Client: Which surface of the target, the phosphohistidine phosphatase SixA from Gammaproteobacteria, does this minibinder cover?

Target: MRLWILRHGQAAARAASDAERPLTTAGEAEVRAMSALLGGQPLDGILASPYLRAQQTAALMRSALNFTQDVGTAPWLTPDDEPGDVLRFLSERTEKNLLLVSHQPLVSQLISLLVEGNRTAHYPMPTAALACIDLDFVAAGLGNLAALSVPADLSR

Starting binder: DIEELLRELVEEVKDPEVKVLYAAWVRARRRKEESGDADSAKAERIIEKLIAQLLQRIAEMLQ

This is the structural model for those sequences.
Amino acid sequence: MRLWILRHGQAAARAASDAERPLTTAGEAEVRAMSALLGGQPLDGILASPYLRAQQTAALMRSALNFTQDVGTAPWLTPDDEPGDVLRFLSERTEKNLLLVSHQPLVSQLISLLVEGNRTAHYPMPTAALACIDLDFVAAGLGNLAALSVPADLSR
Amino acid sequence: DIEELLRELVEEVKDPEVKVLYAAWVRARRRKEESGDADSAKAERIIEKLIAQLLQRIAEMLQ
């Protein structure tokens, strides 16, 4: 499996609820810029947290990549979800190339779990940061971090 | 049978990471049995890493 882990773009500070905080214009631009890193790569599915900012991020990615399948909503990709549960759900997937759209702190904890086999490694995941992990088996410590890219890297 | 012994222990610990590690370890062993000699060294390294991670996580959960 090649697993892409994307943190949602910059979101508004306020909304009717946290789950309803939308992307800012800057957040949309970040995501569109980062979509280029997946350009020309195989992709079999996009799964996103039910939170509005994650759904908007996934929709921008889908559009930019001309991905024709619907974005799947994964209720186990919210900020407070446990990375061990995410790993269990991923182990049941059959996609060879999968994009997850989620939140901090979960995304850094998930990268740590897949790559290091623990939750203690520090992986910086600013908004719209994108990690690529290669996995022969979906299991703790079996991931190889192929790339970790942030929007700031693209302005260089 | 080591697979059956570990299966019983995995069921007692009731930890999602342990369950995934066990299932991956069994799958990796089966894949090695089905693959040719060309992949044997890589398959052994994966199996060894999986069992080490599995036993470490089980030990943590039993503390």

Consultant: It covers a hydrophobic patch formed by the target's helical Leu87 and Leu113 and loop residues Phe137 and Leu142, bordered by Arg88, Arg119 and Asp136. The binder lays its second and third helices across it. Every verdict on binding, like every structure here, is computed rather than measured.

Client: What does Ala43Leu do in the binder's third helix?

Consultant: Predicted binding is improved. Alanine has no steady contact, whereas leucine reaches the target's Phe137, although binder Ala24 loses touch with that ring. The longer hydrophobic side chain probably covers the ring better. This becomes the incumbent, the best design so far, on which the next trial builds.

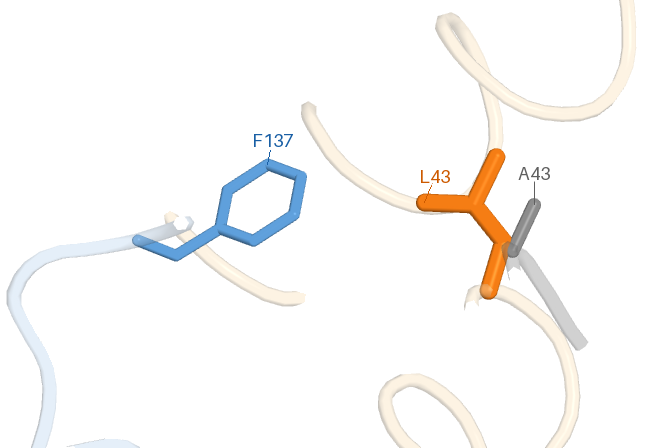
Ala43Leu is shown with target Phe137, the old side chain in gray, the new in orange and the target in blue. Throughout, dashed lines are the polar contacts of just the one model drawn; only those that persist from model to model count as bonds in the text.

Client: And Ile46Met with Leu50Asp, in the same helix?

Consultant: The pair is predicted to be deleterious. Ile46 rests against the target's Phe137 and Leu50 against its Leu142; neither replacement holds a contact, and the binder sits differently. A charge facing a hydrophobic patch is a plausible cause, but this trial cannot separate the mutations.

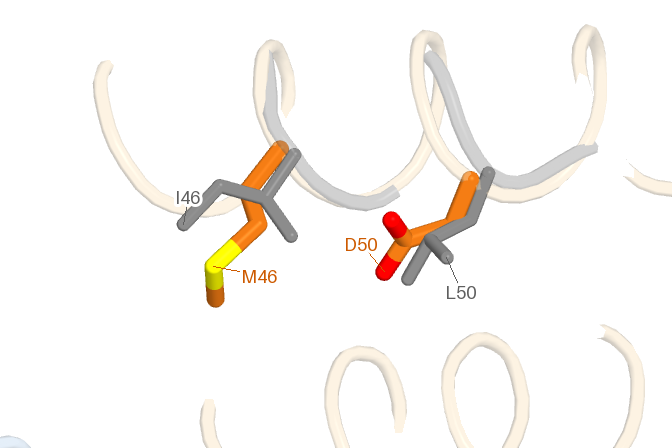
Ile46Met and Leu50Asp are shown with the old binder laid onto the new pose.

Client: What about Ile51Thr, next along?

Consultant: It is predicted to bind more weakly. Neither residue steadily touches SixA, yet binder Pro16 loses contact with target Arg88, and binder Glu17 with target Leu113. Isoleucine may support the binder's own helix packing.

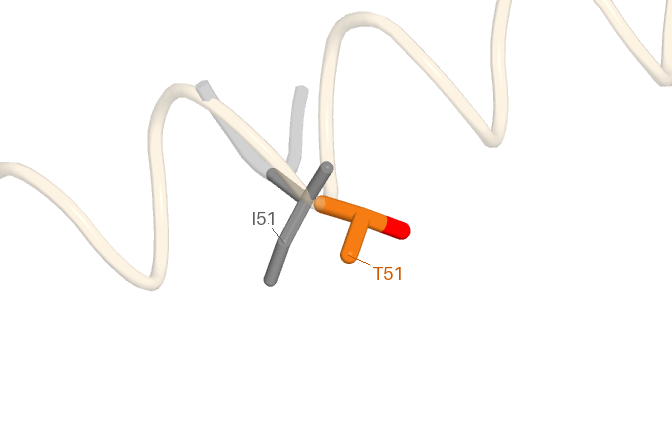
Ile51Thr is shown in close-up.

Client: How does Lys19Glu fare in the second helix?

Consultant: It is predicted to be beneficial and joins the incumbent. Lysine has no steady partner, while glutamate forms a salt bridge with the target's Arg88. Reversing the charge appears to suit this positive edge of the site.

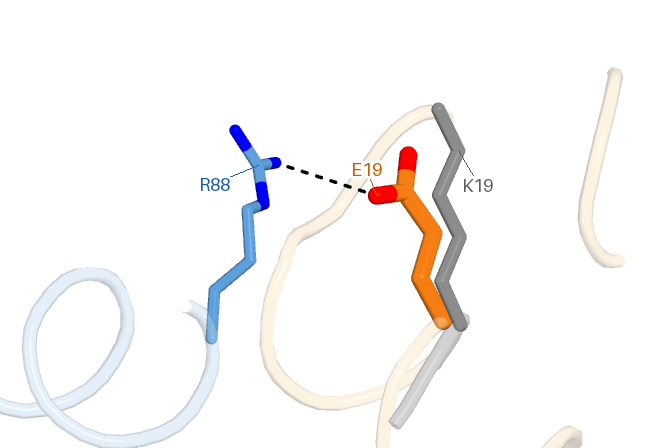
Lys19Glu is shown with target Arg88.

Client: And Leu21Asn, nearby?

Consultant: Predicted binding is sharply reduced. Leucine only grazes the target's Ala139 and Ala140; asparagine lies against both and hydrogen-bonds to the Ala140 backbone. Other contacts appear too, but binder Leu43 and Leu50 lose their hold on target Phe137 and Leu142. The gains apparently fail to repay that hydrophobic loss.

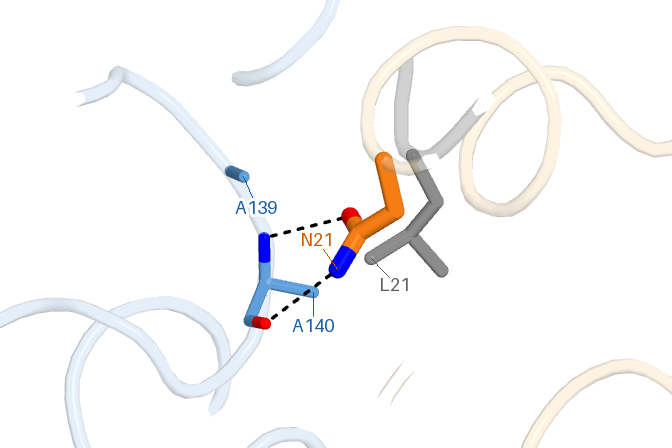
Leu21Asn is shown with target Ala139 and Ala140.

Client: What happens with Gln53Trp in the third helix?

Consultant: This variant is predicted to bind far more weakly. Glutamine brushes the target's Glu116, Gly117, Ala140 and Gly141, and with tryptophan the binder cannot be placed reliably. The large ring may be hard to accommodate in this incumbent.

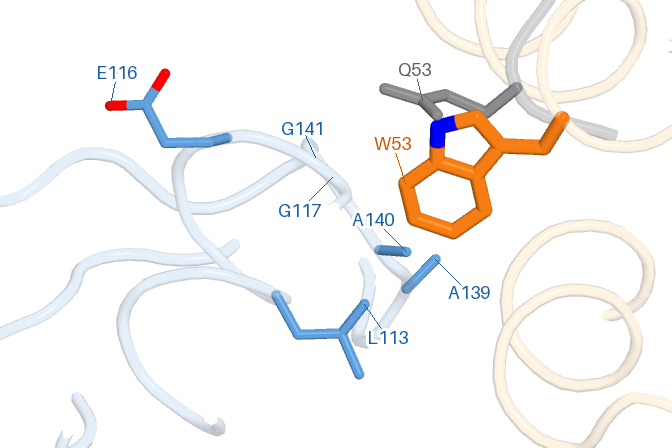
Gln53Trp is laid onto the earlier pose, with target Leu113, Glu116, Gly117 and Ala139 to Gly141.

Client: And Glu17Trp together with Gln53Tyr?

Consultant: They are predicted to be strongly deleterious. Glu17, on the binder's second helix, touches the target's Gly84 and Leu113 and pairs with its Arg119. Tryptophan cannot make that salt bridge, but the variant has no dependable pose, and either mutation could be responsible.

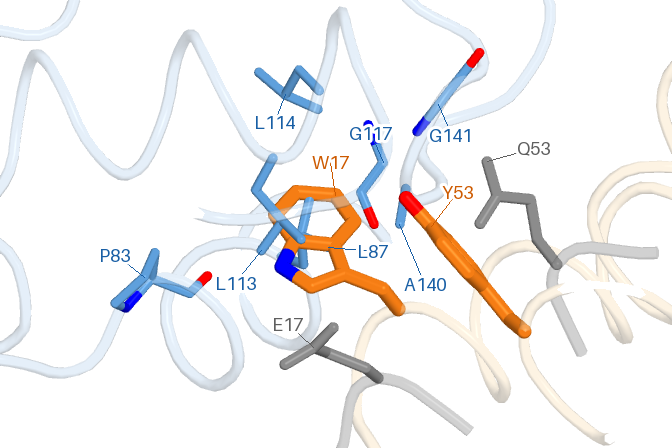
Glu17Trp and Gln53Tyr are laid onto the earlier pose, with target residues including Leu87, Leu113, Gly117 and Ala140.

Client: What does Lys42Arg do in the third helix?

Consultant: Predicted binding is essentially unchanged. Both side chains form a salt bridge with the target's Asp136, so either positive group seems to serve. The incumbent keeps lysine.

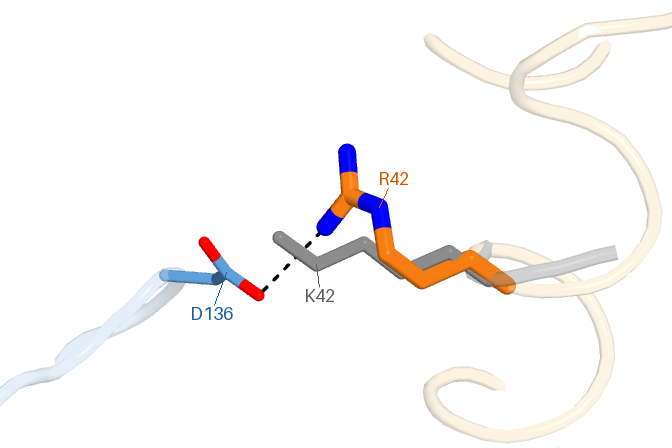
Lys42Arg is shown with target Asp136.

Client: How about Leu21Ala?

Consultant: It is predicted to bind more tightly and is carried forward. Alanine only skims target Ala139, but binder Val20, Lys49 and Gln53 gain packing against target Val138, Leu142 and Ala140, respectively, while binder Glu17 leaves target Gly84. A small nonpolar residue may let the target loop settle closer, without the rearrangement seen with asparagine.

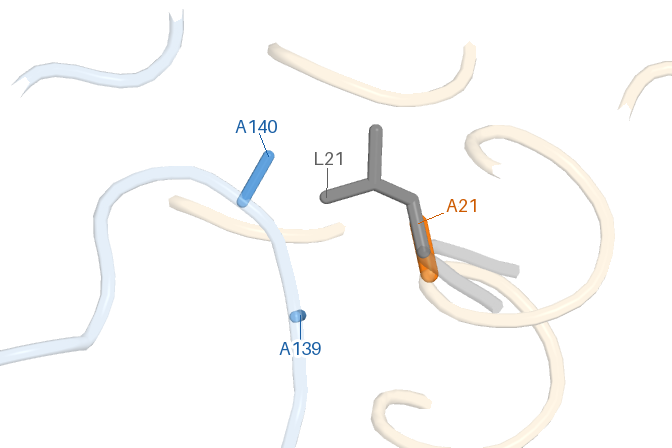
Leu21Ala is shown with target Ala139 and Ala140.

Client: And Ile46Leu?

Consultant: Predicted binding is greatly reduced. Isoleucine sits against the target's Asp136 and Phe137, whereas leucine leaves the binder's placement uncertain. The two are similar in size and hydrophobicity, which suggests that isoleucine's branching near the backbone matters.

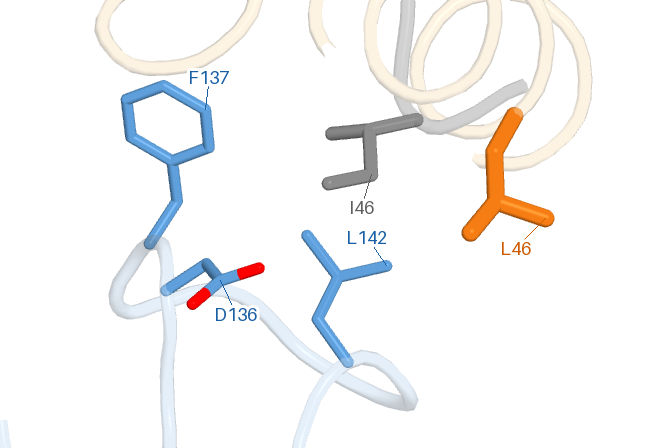
Ile46Leu is shown with target Asp136, Phe137 and Leu142.

Client: What about Gln53Trp with Gln56Ala, both in the third helix?

Consultant: Together they are predicted to be beneficial, and both enter the incumbent. Gln53 by now touches target Ala140 and hydrogen-bonds to its backbone; tryptophan keeps the packing and bonds to the backbone of target Gly117 instead. Position 56 has no steady contact either way. Binder Glu17 gains target Gly84 and Leu87, and binder Ala24 regains Phe137, although binder Glu19 loses its salt bridge and Val20 its contact with target Val138.

Tryptophan fares very poorly in the earlier trial, with Leu21 and Gln56 present. Alanine at 21, at 56 or at both may make room for it, but no variant isolates the cause.

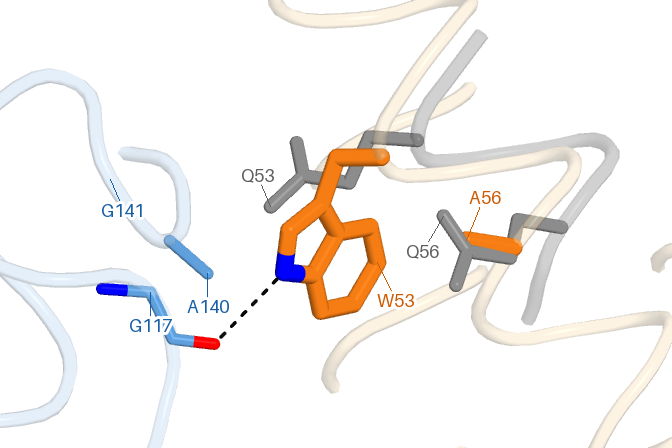
Gln53Trp and Gln56Ala are shown with target Gly117, Ala140 and Gly141.

Client: What does Glu44Gln do in that helix?

Consultant: It is predicted to be neutral. Neither side chain has a steady partner on SixA, so this charge seems unimportant to the interface. Glutamate stays.

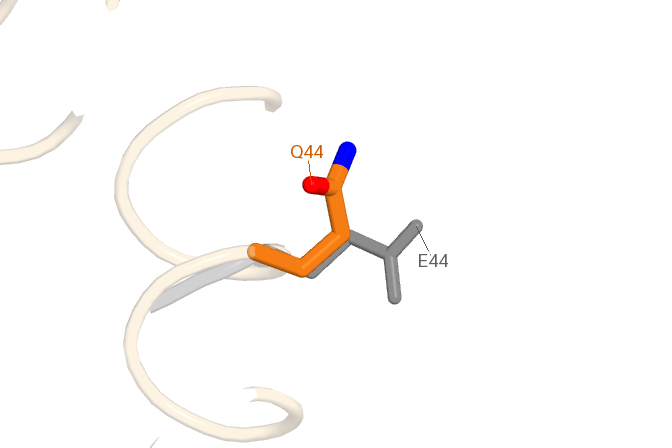
Glu44Gln is shown in close-up.

Client: And Ala21Asn with Glu33Ala, in the second helix?

Consultant: The variant is predicted to bind much more weakly. Beforehand, Ala21 lightly touches target Ala139 and Glu33 has no steady contact; afterward, no reliable pose emerges. Asparagine is the likelier culprit given its earlier result, though Glu33Ala may contribute.

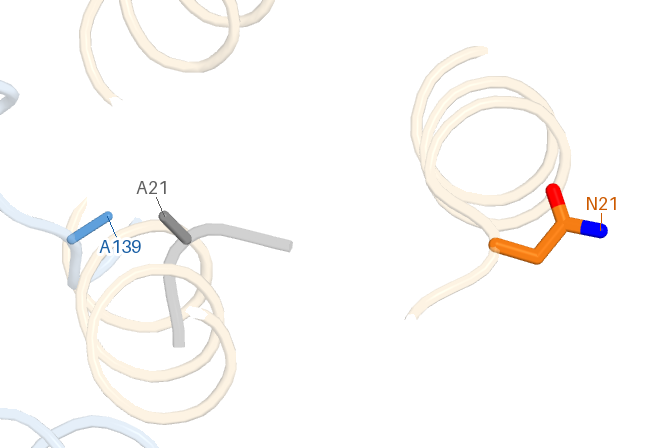
Ala21Asn is laid onto the earlier pose, with target Ala139.

Client: How does Asp1Ser fare at the binder's amino terminus?

Consultant: Predicted binding is about the same, so aspartate remains. Neither residue engages the target. Binder Ala24 slips off target Phe137 without evident cost.

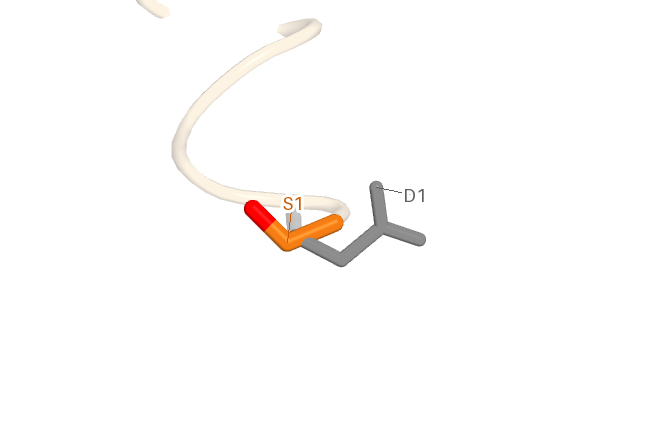
Asp1Ser is shown in close-up.

Client: What about Ala28Pro in the second helix?

Consultant: It is predicted to be highly deleterious. Alanine lies against the target's Phe137, and the proline variant cannot be positioned with confidence. Proline lacks a backbone amide hydrogen and probably distorts the helix.

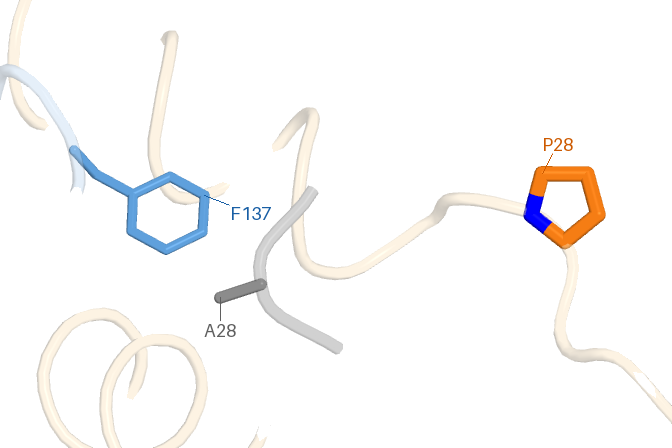
Ala28Pro is laid onto the earlier pose, with target Phe137.

Client: And Ala28Thr?

Consultant: Predicted binding is markedly reduced. Threonine still touches target Phe137, but binder Ala24 and Leu43 lose that ring, and binder Ile46 loses target Asp136. Both trials at position 28 suggest a tight space suited to a small, helix-friendly residue.

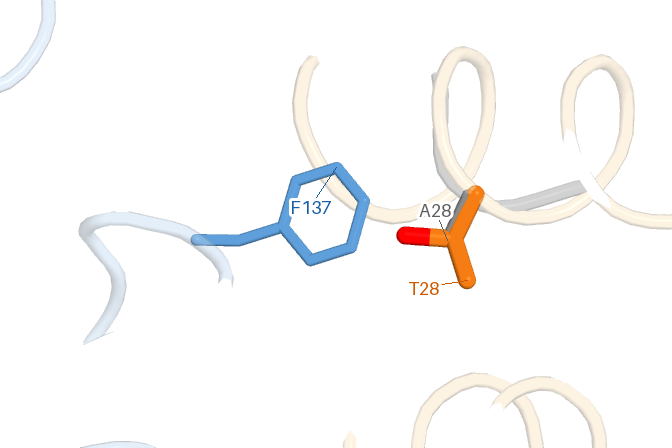
Ala28Thr is shown with target Phe137.

Client: Which design is best overall?

Consultant: The incumbent carrying Lys19Glu, Leu21Ala, Ala43Leu, Gln53Trp and Gln56Ala. It is predicted to bind far more tightly than the start, with a confidently modelled interface.

Final binder: DIEELLRELVEEVKDPEVEVAYAAWVRARRRKEESGDADSAKLERIIEKLIAWLLARIAEMLQ

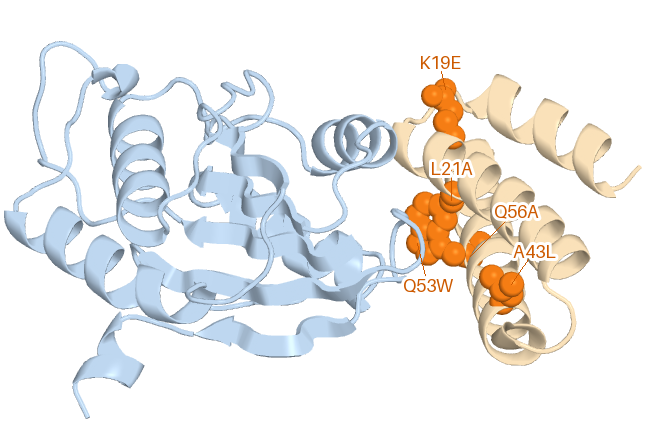
The final complex shows the target in pale blue and the binder in pale orange, with changed side chains as orange spheres.

Client: So what does this target want from a binder?

Consultant: The predictions favor a close-fitting cradle for target Phe137, built from the binder's small Ala24 and Ala28, hydrophobic Leu43 and Ile46, and long Arg27 and Arg31. Binder Val20 and Leu50 extend the nonpolar cover to target Leu87 and Leu142. Alanine is favored at 21, and tryptophan at 53 in the company of Ala21 and Ala56.

Around the edge they favor complementary charges: binder Glu17 against target Arg119, and lysine or arginine at 42 against target Asp136. Glu19 helps when introduced, though its bridge to target Arg88 does not persist. They disfavor asparagine at 21, proline or threonine at 28, leucine at 46, threonine at 51 and, less certainly, a negative charge at 50.